Substitutions in a minibinder against a Streptomyces DUF11 domain-containing protein

The starting design was an 84-residue minibinder modelled against a DUF11 domain-containing protein from Streptomyces, with its last strand lying alongside the target's N-terminal strand. The structures and binding effects described here are plausible, but all were computed and none measured.

Target sequence: MVLTRRARLLVSVAMATAATVSSVMWGAGKATGAVPAPVPVSAPVPVAAVAAMPVPAYRSVAPEADVSHHGHVSLWGEELGVWLLSENRGPSDVMRSTVRLRFSVALTGRQEMPSACLQADARTVLCRTGPLRAGGAAGRQFALELQLVGRPNEVVVRIDTAWNGGVTDRNPQNDRHEVLAPATGDEYVF

Starting design: QEYFFSIQEMANIVDGLMSPEGYRIVDFENKSKRHFRFILLPTSVSLDARPSDDDDRLAYITLETKQRPDGIIEIDYELEENAN

The predicted pose of the binder on its target:
């Protein structure tokens, strides 16, 4: 049974504007690299749920694809560099997938992300590839500079596909990696 | 001047709403500068799981923003989930 809940949050423009102005002033005491999460002015109000079942996608046979993620990581001080290329050898196109990066050390709350990426929790970044066309089309590159809490001597980075739009991966080993990056500034390949 | 949430700001709002209900974000999209969608999975599901797009454990939250003439921003959201 599918349940639908609706609510409205109210957010003050003054809060959003103030956060923006603080970023412009200078980065010292008030620069949160991100606009602070808006504080809802009201608690969510339950809306009468209309029981609507999303039509389950009827699956006959899932398309097959061969998504790969390859690249390198580097750690120096608190800064973790991640570069990766996502590709699809086919035979089917993947219209959308999401790469998941997981870290053994927490990220700070102040990350600048490419527009295709977001921090989903303290140790997780999600990046959308968009379409990955079969047949040798250019893949999707991601370059991330992330700030880790503390100055860890090492970090384990796990790379996989969090969501692939329902395709069957013919070779799941090339879209799942675990790499240890000591704090050397060197690139560690995966 | 109009204010637009970034996807990260919207993700932070969604995480604040849904993490206490036992959900994590597993996918996202920005349909427009005023329309956002996130795919959620119960935190009880293993982080190593790879659900298909028709997995009935998935929940969906769609958010629309509107800025009132007085400057207040309304965020209307709709959560679709399966009852166990």
């Amino acid at each position: 049974m599918v349940l639908t809940r609706r609510a409205r949050l109210l957010v003050s423009v003054a809060m959003a504007t103030a956060a923006t102005v603080s970023s412009v002033m200078w980065g010292a005491g008030k620069a949160t690299g991100a606009v602070p999460a808006p504080v809802p002015v009201s608690a969510p109000v339950p809306v009468a749920a209309v029981a609507a079942m999303p039509v389950p996608a009827y699956r006959s046979v899932a398309p097959e694809a061969d998504v790969s993620h390859h690249g390198h990581v580097s750690l120096w001080g608190e800064e973790l560099g991640v570069w990766l290329l996502s590709e699809n050898r086919g035979p089917s196109d993947v219209m959308r997938s999401t790469v998941r990066l997981r870290f053994s050390v927490a990220l700070t709350g102040r990350q600048e992300m490419p527009s295709a990426c977001l921090q989903a929790d303290a140790r997780t970044v999600l990046c959308r590839t968009g379409p990955l066309r079969a047949g040798g089309a250019a893949g999707r590159q991601f370059a991330l500079e992330l700030q880790l809490v503390g100055r860890p001597n090492e970090v384990v980075v796990r790379i996989d596909t969090a969501w692939n739009g329902g395709v069957t991966d013919r070779n799941p080993q090339n879209d799942r990696h675990e790499v240890l990056a000591p704090a050397t500034g060197d690139e560690y390949v995966f | 001047q109009e204010y637009f949430f970034s996807i990260q700001e919207m993700a932070n709002i969604v995480d604040g709403l849904m993490s206490p209900e036992g959900y994590r974000i597993v996918d996202f999209e920005n349909k427009s500068k005023r329309h956002f969608r996130f795919i959620l999975l119960p935190t009880s599901v293993s982080l190593d799981a790879r659900p298909s797009d028709d997995d009935d454990r998935l929940a969906y939250i769609t958010l629309e923003t509107k800025q009132r003439p007085d400057g207040i921003i309304e965020i209307d959201y709709e959560l679709e989930e399966n009852a166990n």

Binder strand 4 paired with the target through backbone hydrogen bonds, its acidic side chains facing target R5, R6 and R8. Binder helix 1 and strand 1 covered a patch around target L118 and reached target R96 and W163. The binder loop containing L47 to L58 ran past target R100, R102, W163 and D175. Each trial was compared with the parent, the best design up to that point.

1. R50→K, in the binder loop, was predicted to be harmless, and the parent was kept. Lysine preserved the salt bridge to target D175 and the hydrogen bond to the backbone of target T161, losing only the packing against that threonine. Either long, positive side chain appeared adequate.

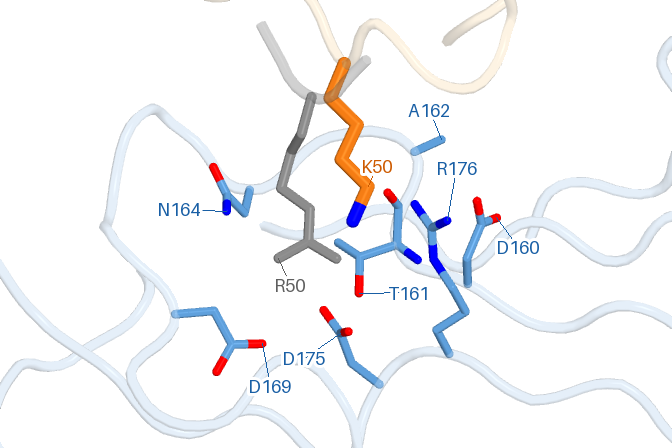
R50→K near target T161, D175 and R176, with the old side chain in gray, the new one in orange and target residues in blue. Each close-up shows one of several predicted models, with close polar atoms joined by dashes; the description keeps to bonds found in a majority of the models.

2. E78→T and E81→Y, both in strand 4, came out level with the parent and were not retained. The salt bridges to target R6 and R5 disappeared, although T78 still touched R6 and Y81 rested against target L3. The backbone pairing survived, which may explain the tolerance.

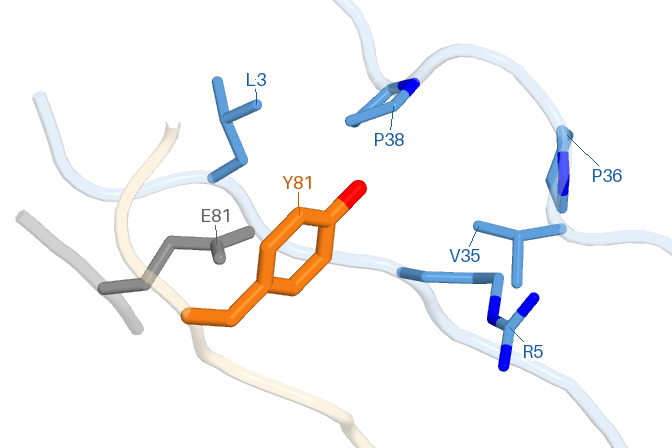
E81→Y beside target L3 and R5.

3. D53→Y in the loop and L79→Q in strand 4 made no appreciable difference to the prediction, so the parent stood. Y53 kept contact with target G165 but not W163, while Q79 met target R5 much as leucine had. Binder L17 also parted from target L9, at no evident net cost.

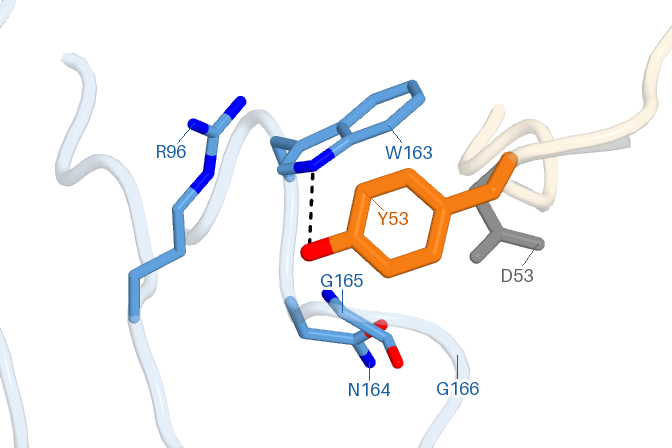
D53→Y near target W163 and G165, with the old binder overlaid on the new pose.

4. D76→S, in strand 4, came out behind in the prediction and was dropped. Aspartate had lain against target R8 and formed a salt bridge with it, whereas serine offered only a hydrogen bond. A small neutral group was probably a poorer partner for the positive arginine.

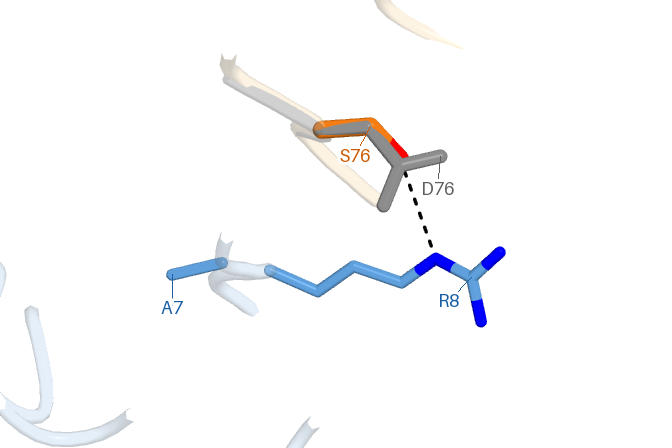
D76→S beside target A7 and R8, with the old binder overlaid on the new pose.

5. The loop substitutions Y3→H and S52→D were predicted to be harmless together but were not carried forward. H3 gave up the tyrosine's contact with target A16 and only grazed target V13. D52 settled against target G166, whereas serine had just brushed target W163. The effects may have been small or may have cancelled.

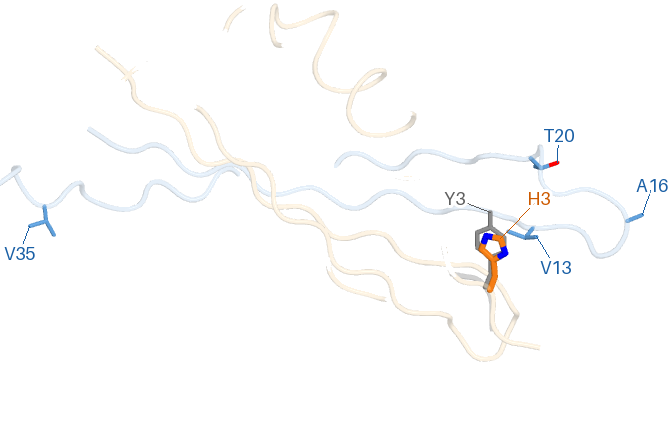
Y3→H near target V13 and A16.

6. D27→K, in strand 1, was predicted to be very harmful and was rejected. Aspartate had made a salt bridge with target R96 and a hydrogen bond to target T98. Lysine lost both and placed a positive charge beside the arginine. Since packing against target W163 persisted, the polar changes were the likely cause.

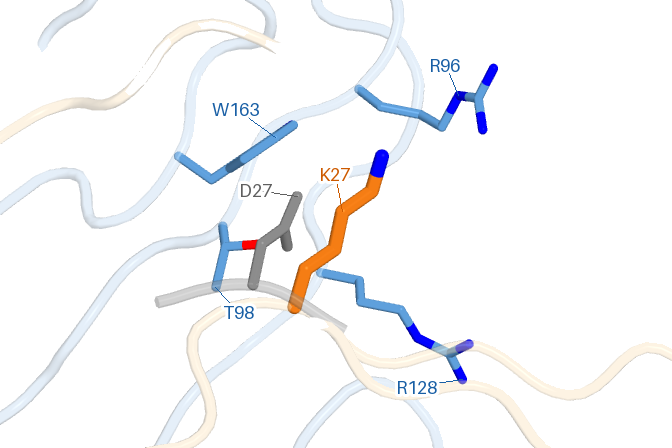
D27→K among target R96, T98, R128 and W163.

7. With G71→E and E81→I, at opposite ends of strand 4, the prediction was essentially unchanged and the parent remained. E71 extended the backbone pairing to target V13, which glycine had scarcely reached. I81 stayed paired with target L3 but lacked the salt bridge to target R5. Elsewhere, binder L17, L47 and L58 lost contacts, possibly offsetting the longer pairing.

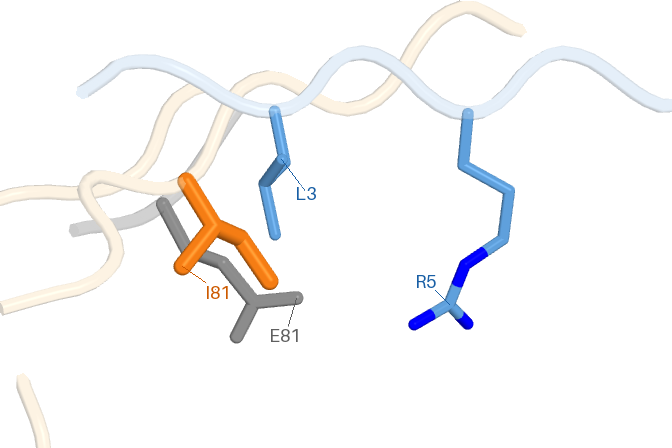
E81→I beside target L3 and R5.

8. E78→I, in strand 4, came out even with the parent and was set aside. Isoleucine still lay against target R6, without the salt bridge or the contact with target T4. As in trial 2, the charge here seemed dispensable.

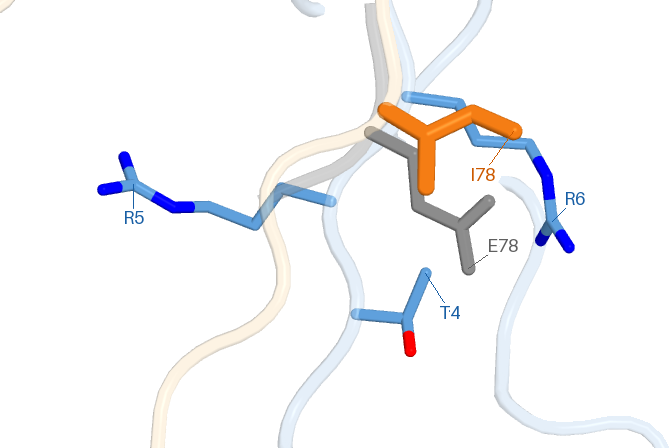
E78→I beside target T4, R5 and R6.

9. Q8→Y in helix 1 and E81→R in strand 4 came out far behind in the prediction and were discarded. Y8 leaned on target L118 and lost the glutamine's hydrogen bond to the backbone of target Q119. R81 turned a salt bridge with target R5 into a meeting of like charges. Neutral residues had been tolerated at binder position 81, but a reversed charge could cost more, so either substitution might have been responsible.

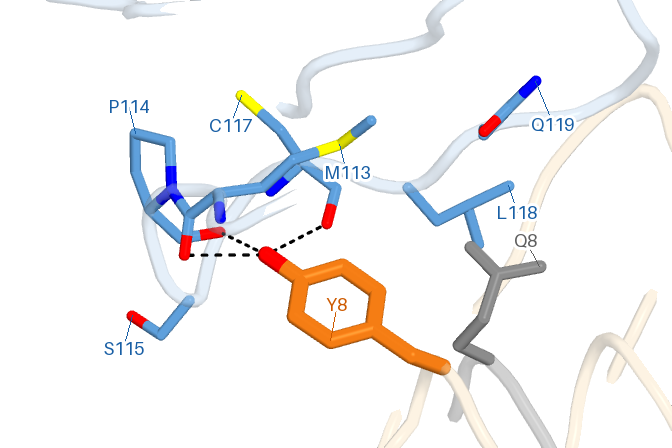
Q8→Y near target C117, L118 and Q119.

10. Q8→H in helix 1, combined with D48→E in the loop, was predicted to be strongly harmful, leaving the parent in place. H8 touched target M113 and L118 but made no hydrogen bond to target Q119. The longer E48 lost the salt bridge to target R102 and only skimmed target R176. Together with trial 9, this suggested a role for binder Q8, although neither trial isolated it.

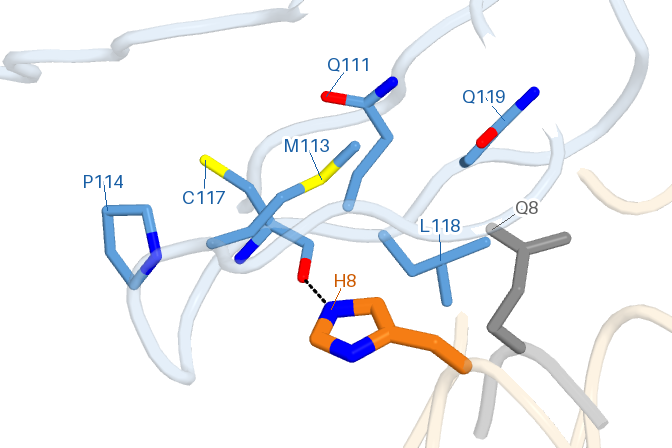
Q8→H near target M113, L118 and Q119.

11. I73→W and D76→Y, both in strand 4, fell behind in the prediction and were not kept. W73 added packing against target V11 and V13, while binder Y3 and I72 lost contacts. Y76 lay against target R8 without a salt bridge. That missing charge echoed trial 4, though the bulky tryptophan may also have contributed.

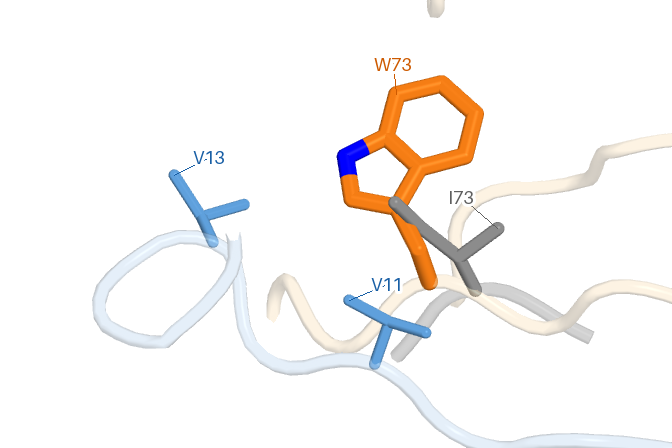
I73→W beside target V11 and V13.

12. E78→N, in strand 4, was predicted to be harmless, and the parent was unchanged. Like threonine and isoleucine, asparagine kept contact with target R6 while giving up the salt bridge and the contact with target T4. The position evidently accepted polar and nonpolar side chains alike.

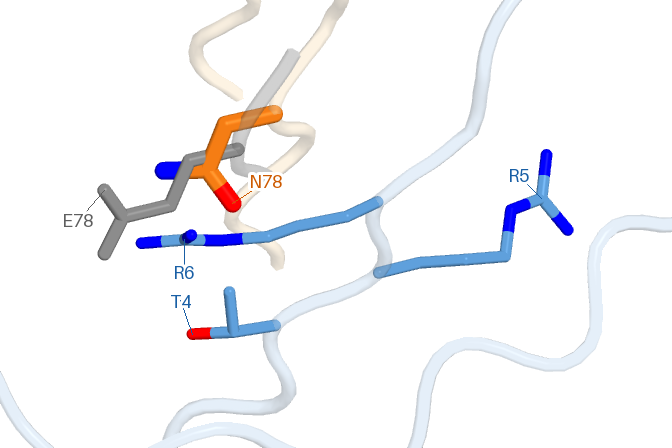
E78→N beside target T4, R5 and R6.

13. D55→V, in the loop, came out ahead in the prediction and became the parent. Aspartate had made no lasting contact with the target, whereas valine rested on target W163. New contacts also formed between binder V26, L47 and D48 and target A162, R102 and R176, respectively. A nonpolar side chain probably suited the tryptophan ring better than a charged one and may have helped the loop settle.

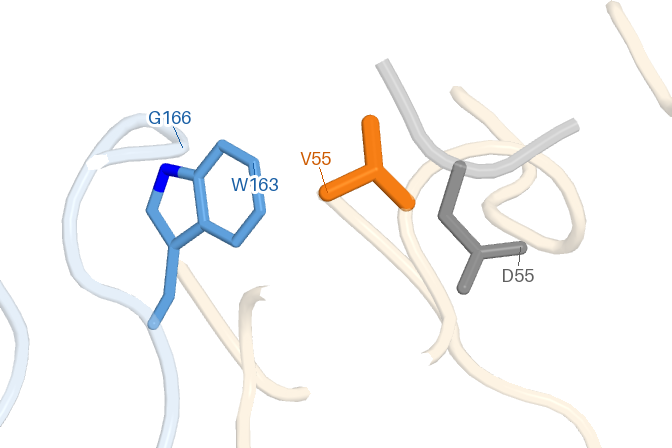
D55→V near target W163 and G166.

14. I7→Y, in helix 1, was predicted to be harmful and was dropped. Isoleucine had lightly touched target L118, and tyrosine found no stable partner on the target. Binder I25, V26 and D27 all lost packing, although binder D48 regained its salt bridge to target R102. The larger ring may have disturbed the seating of strand 1 indirectly.

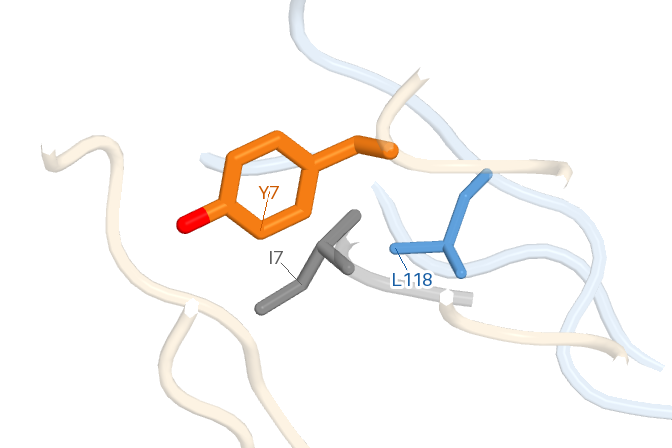
I7→Y near target L118.

15. I75→R, in strand 4, came out behind the parent in the prediction and was not retained. Arginine kept the backbone pairing with target L9 and lay against both L9 and V11, but binder Y3, L17 and I72 lost contacts. A charged group was probably ill suited to this nonpolar stretch of the target strand.

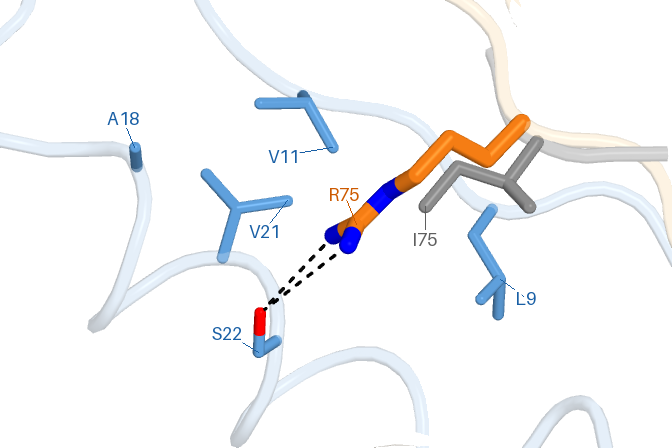
I75→R near target L9 and V11, with the old binder overlaid on the new pose.

16. V26→I in strand 1 and L58→V in the loop were predicted to be helpful, and both passed into the parent. Binder position 26 switched from target A162 to W163, which the smaller V58 still touched. Binder V55 moved from that tryptophan to target G166, and binder S52 met target T168. The gain may have reflected a better fit around the ring, but neither substitution was tested alone.

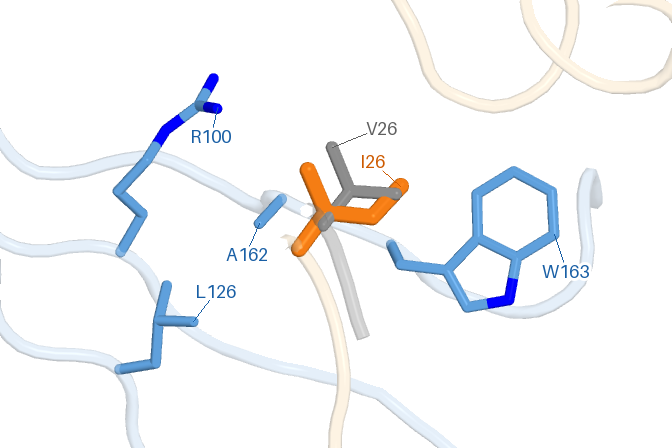
V26→I near target L126, A162 and W163.

17. L47→P, in the loop, was predicted to be harmful, so the parent stood. Proline preserved the backbone hydrogen bond to target R100 but lost the leucine's packing against target R102. Binder D48 formed a salt bridge with that arginine, yet also approached the like-charged target D160. Lost packing and a more constrained backbone were both plausible causes.

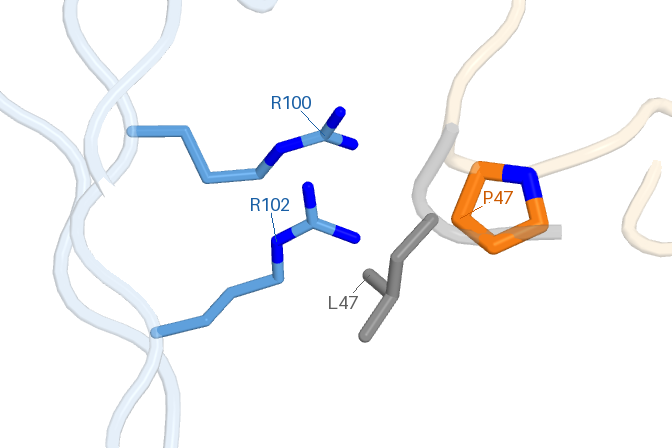
L47→P beside target R100 and R102.

18. S6→T, in the loop before helix 1, came out level in the prediction and was not adopted. Neither serine nor threonine held a persistent contact with the target, consistent with the lack of effect.

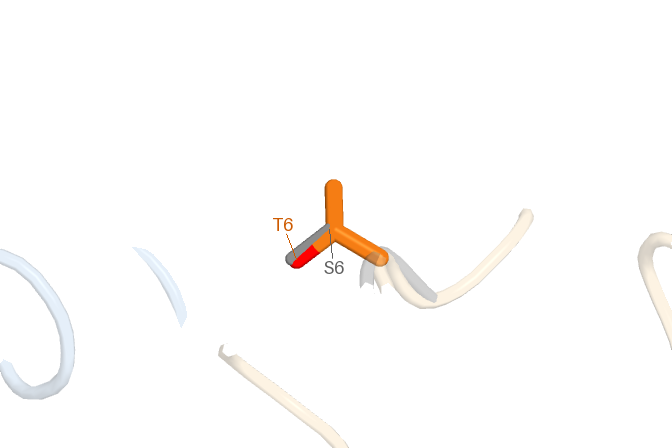
S6→T, with the old binder overlaid on the new pose and no target residue near enough to draw.

The best design was that of trial 16, carrying V26→I, D55→V and L58→V. It came out far ahead of the starting design in the prediction, and its interface was modelled with confidence.

Final design: QEYFFSIQEMANIVDGLMSPEGYRIIDFENKSKRHFRFILLPTSVSLDARPSDDVDRVAYITLETKQRPDGIIEIDYELEENAN

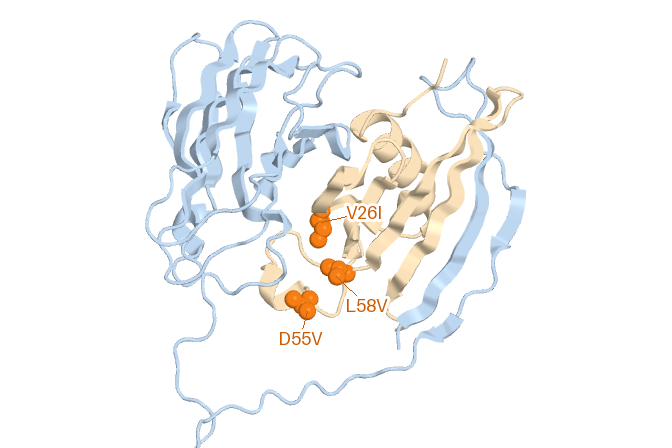
The final complex, with the target in pale blue, the binder in pale orange and the side chains from V26→I, D55→V and L58→V as orange spheres.

Overall, the predictions favored a binder that paired strand 4 with the target's N-terminal strand and matched its side chains. That meant an acid at binder position 76 for target R8 and a nonpolar residue at 75 for target V11, whereas positions 78 and 81 tolerated neutral replacements. Around target W163, they favored aliphatic residues, with binder I26, V55 and V58 the best combination tried.

They also favored aspartate at binder position 27 for target R96 and T98, leucine at 47 against target R102 and, less certainly, glutamine at 8 for the backbone of target Q119. Arginine or lysine served at binder position 50. Binder F28 covered the patch around target L118 and L126 but was never varied. The clearest thing to avoid was a positive charge at binder position 27. Loss of the acid at 76, arginine at 75, proline at 47, tyrosine at 7 and, probably, an aromatic ring at 8 were also disfavored.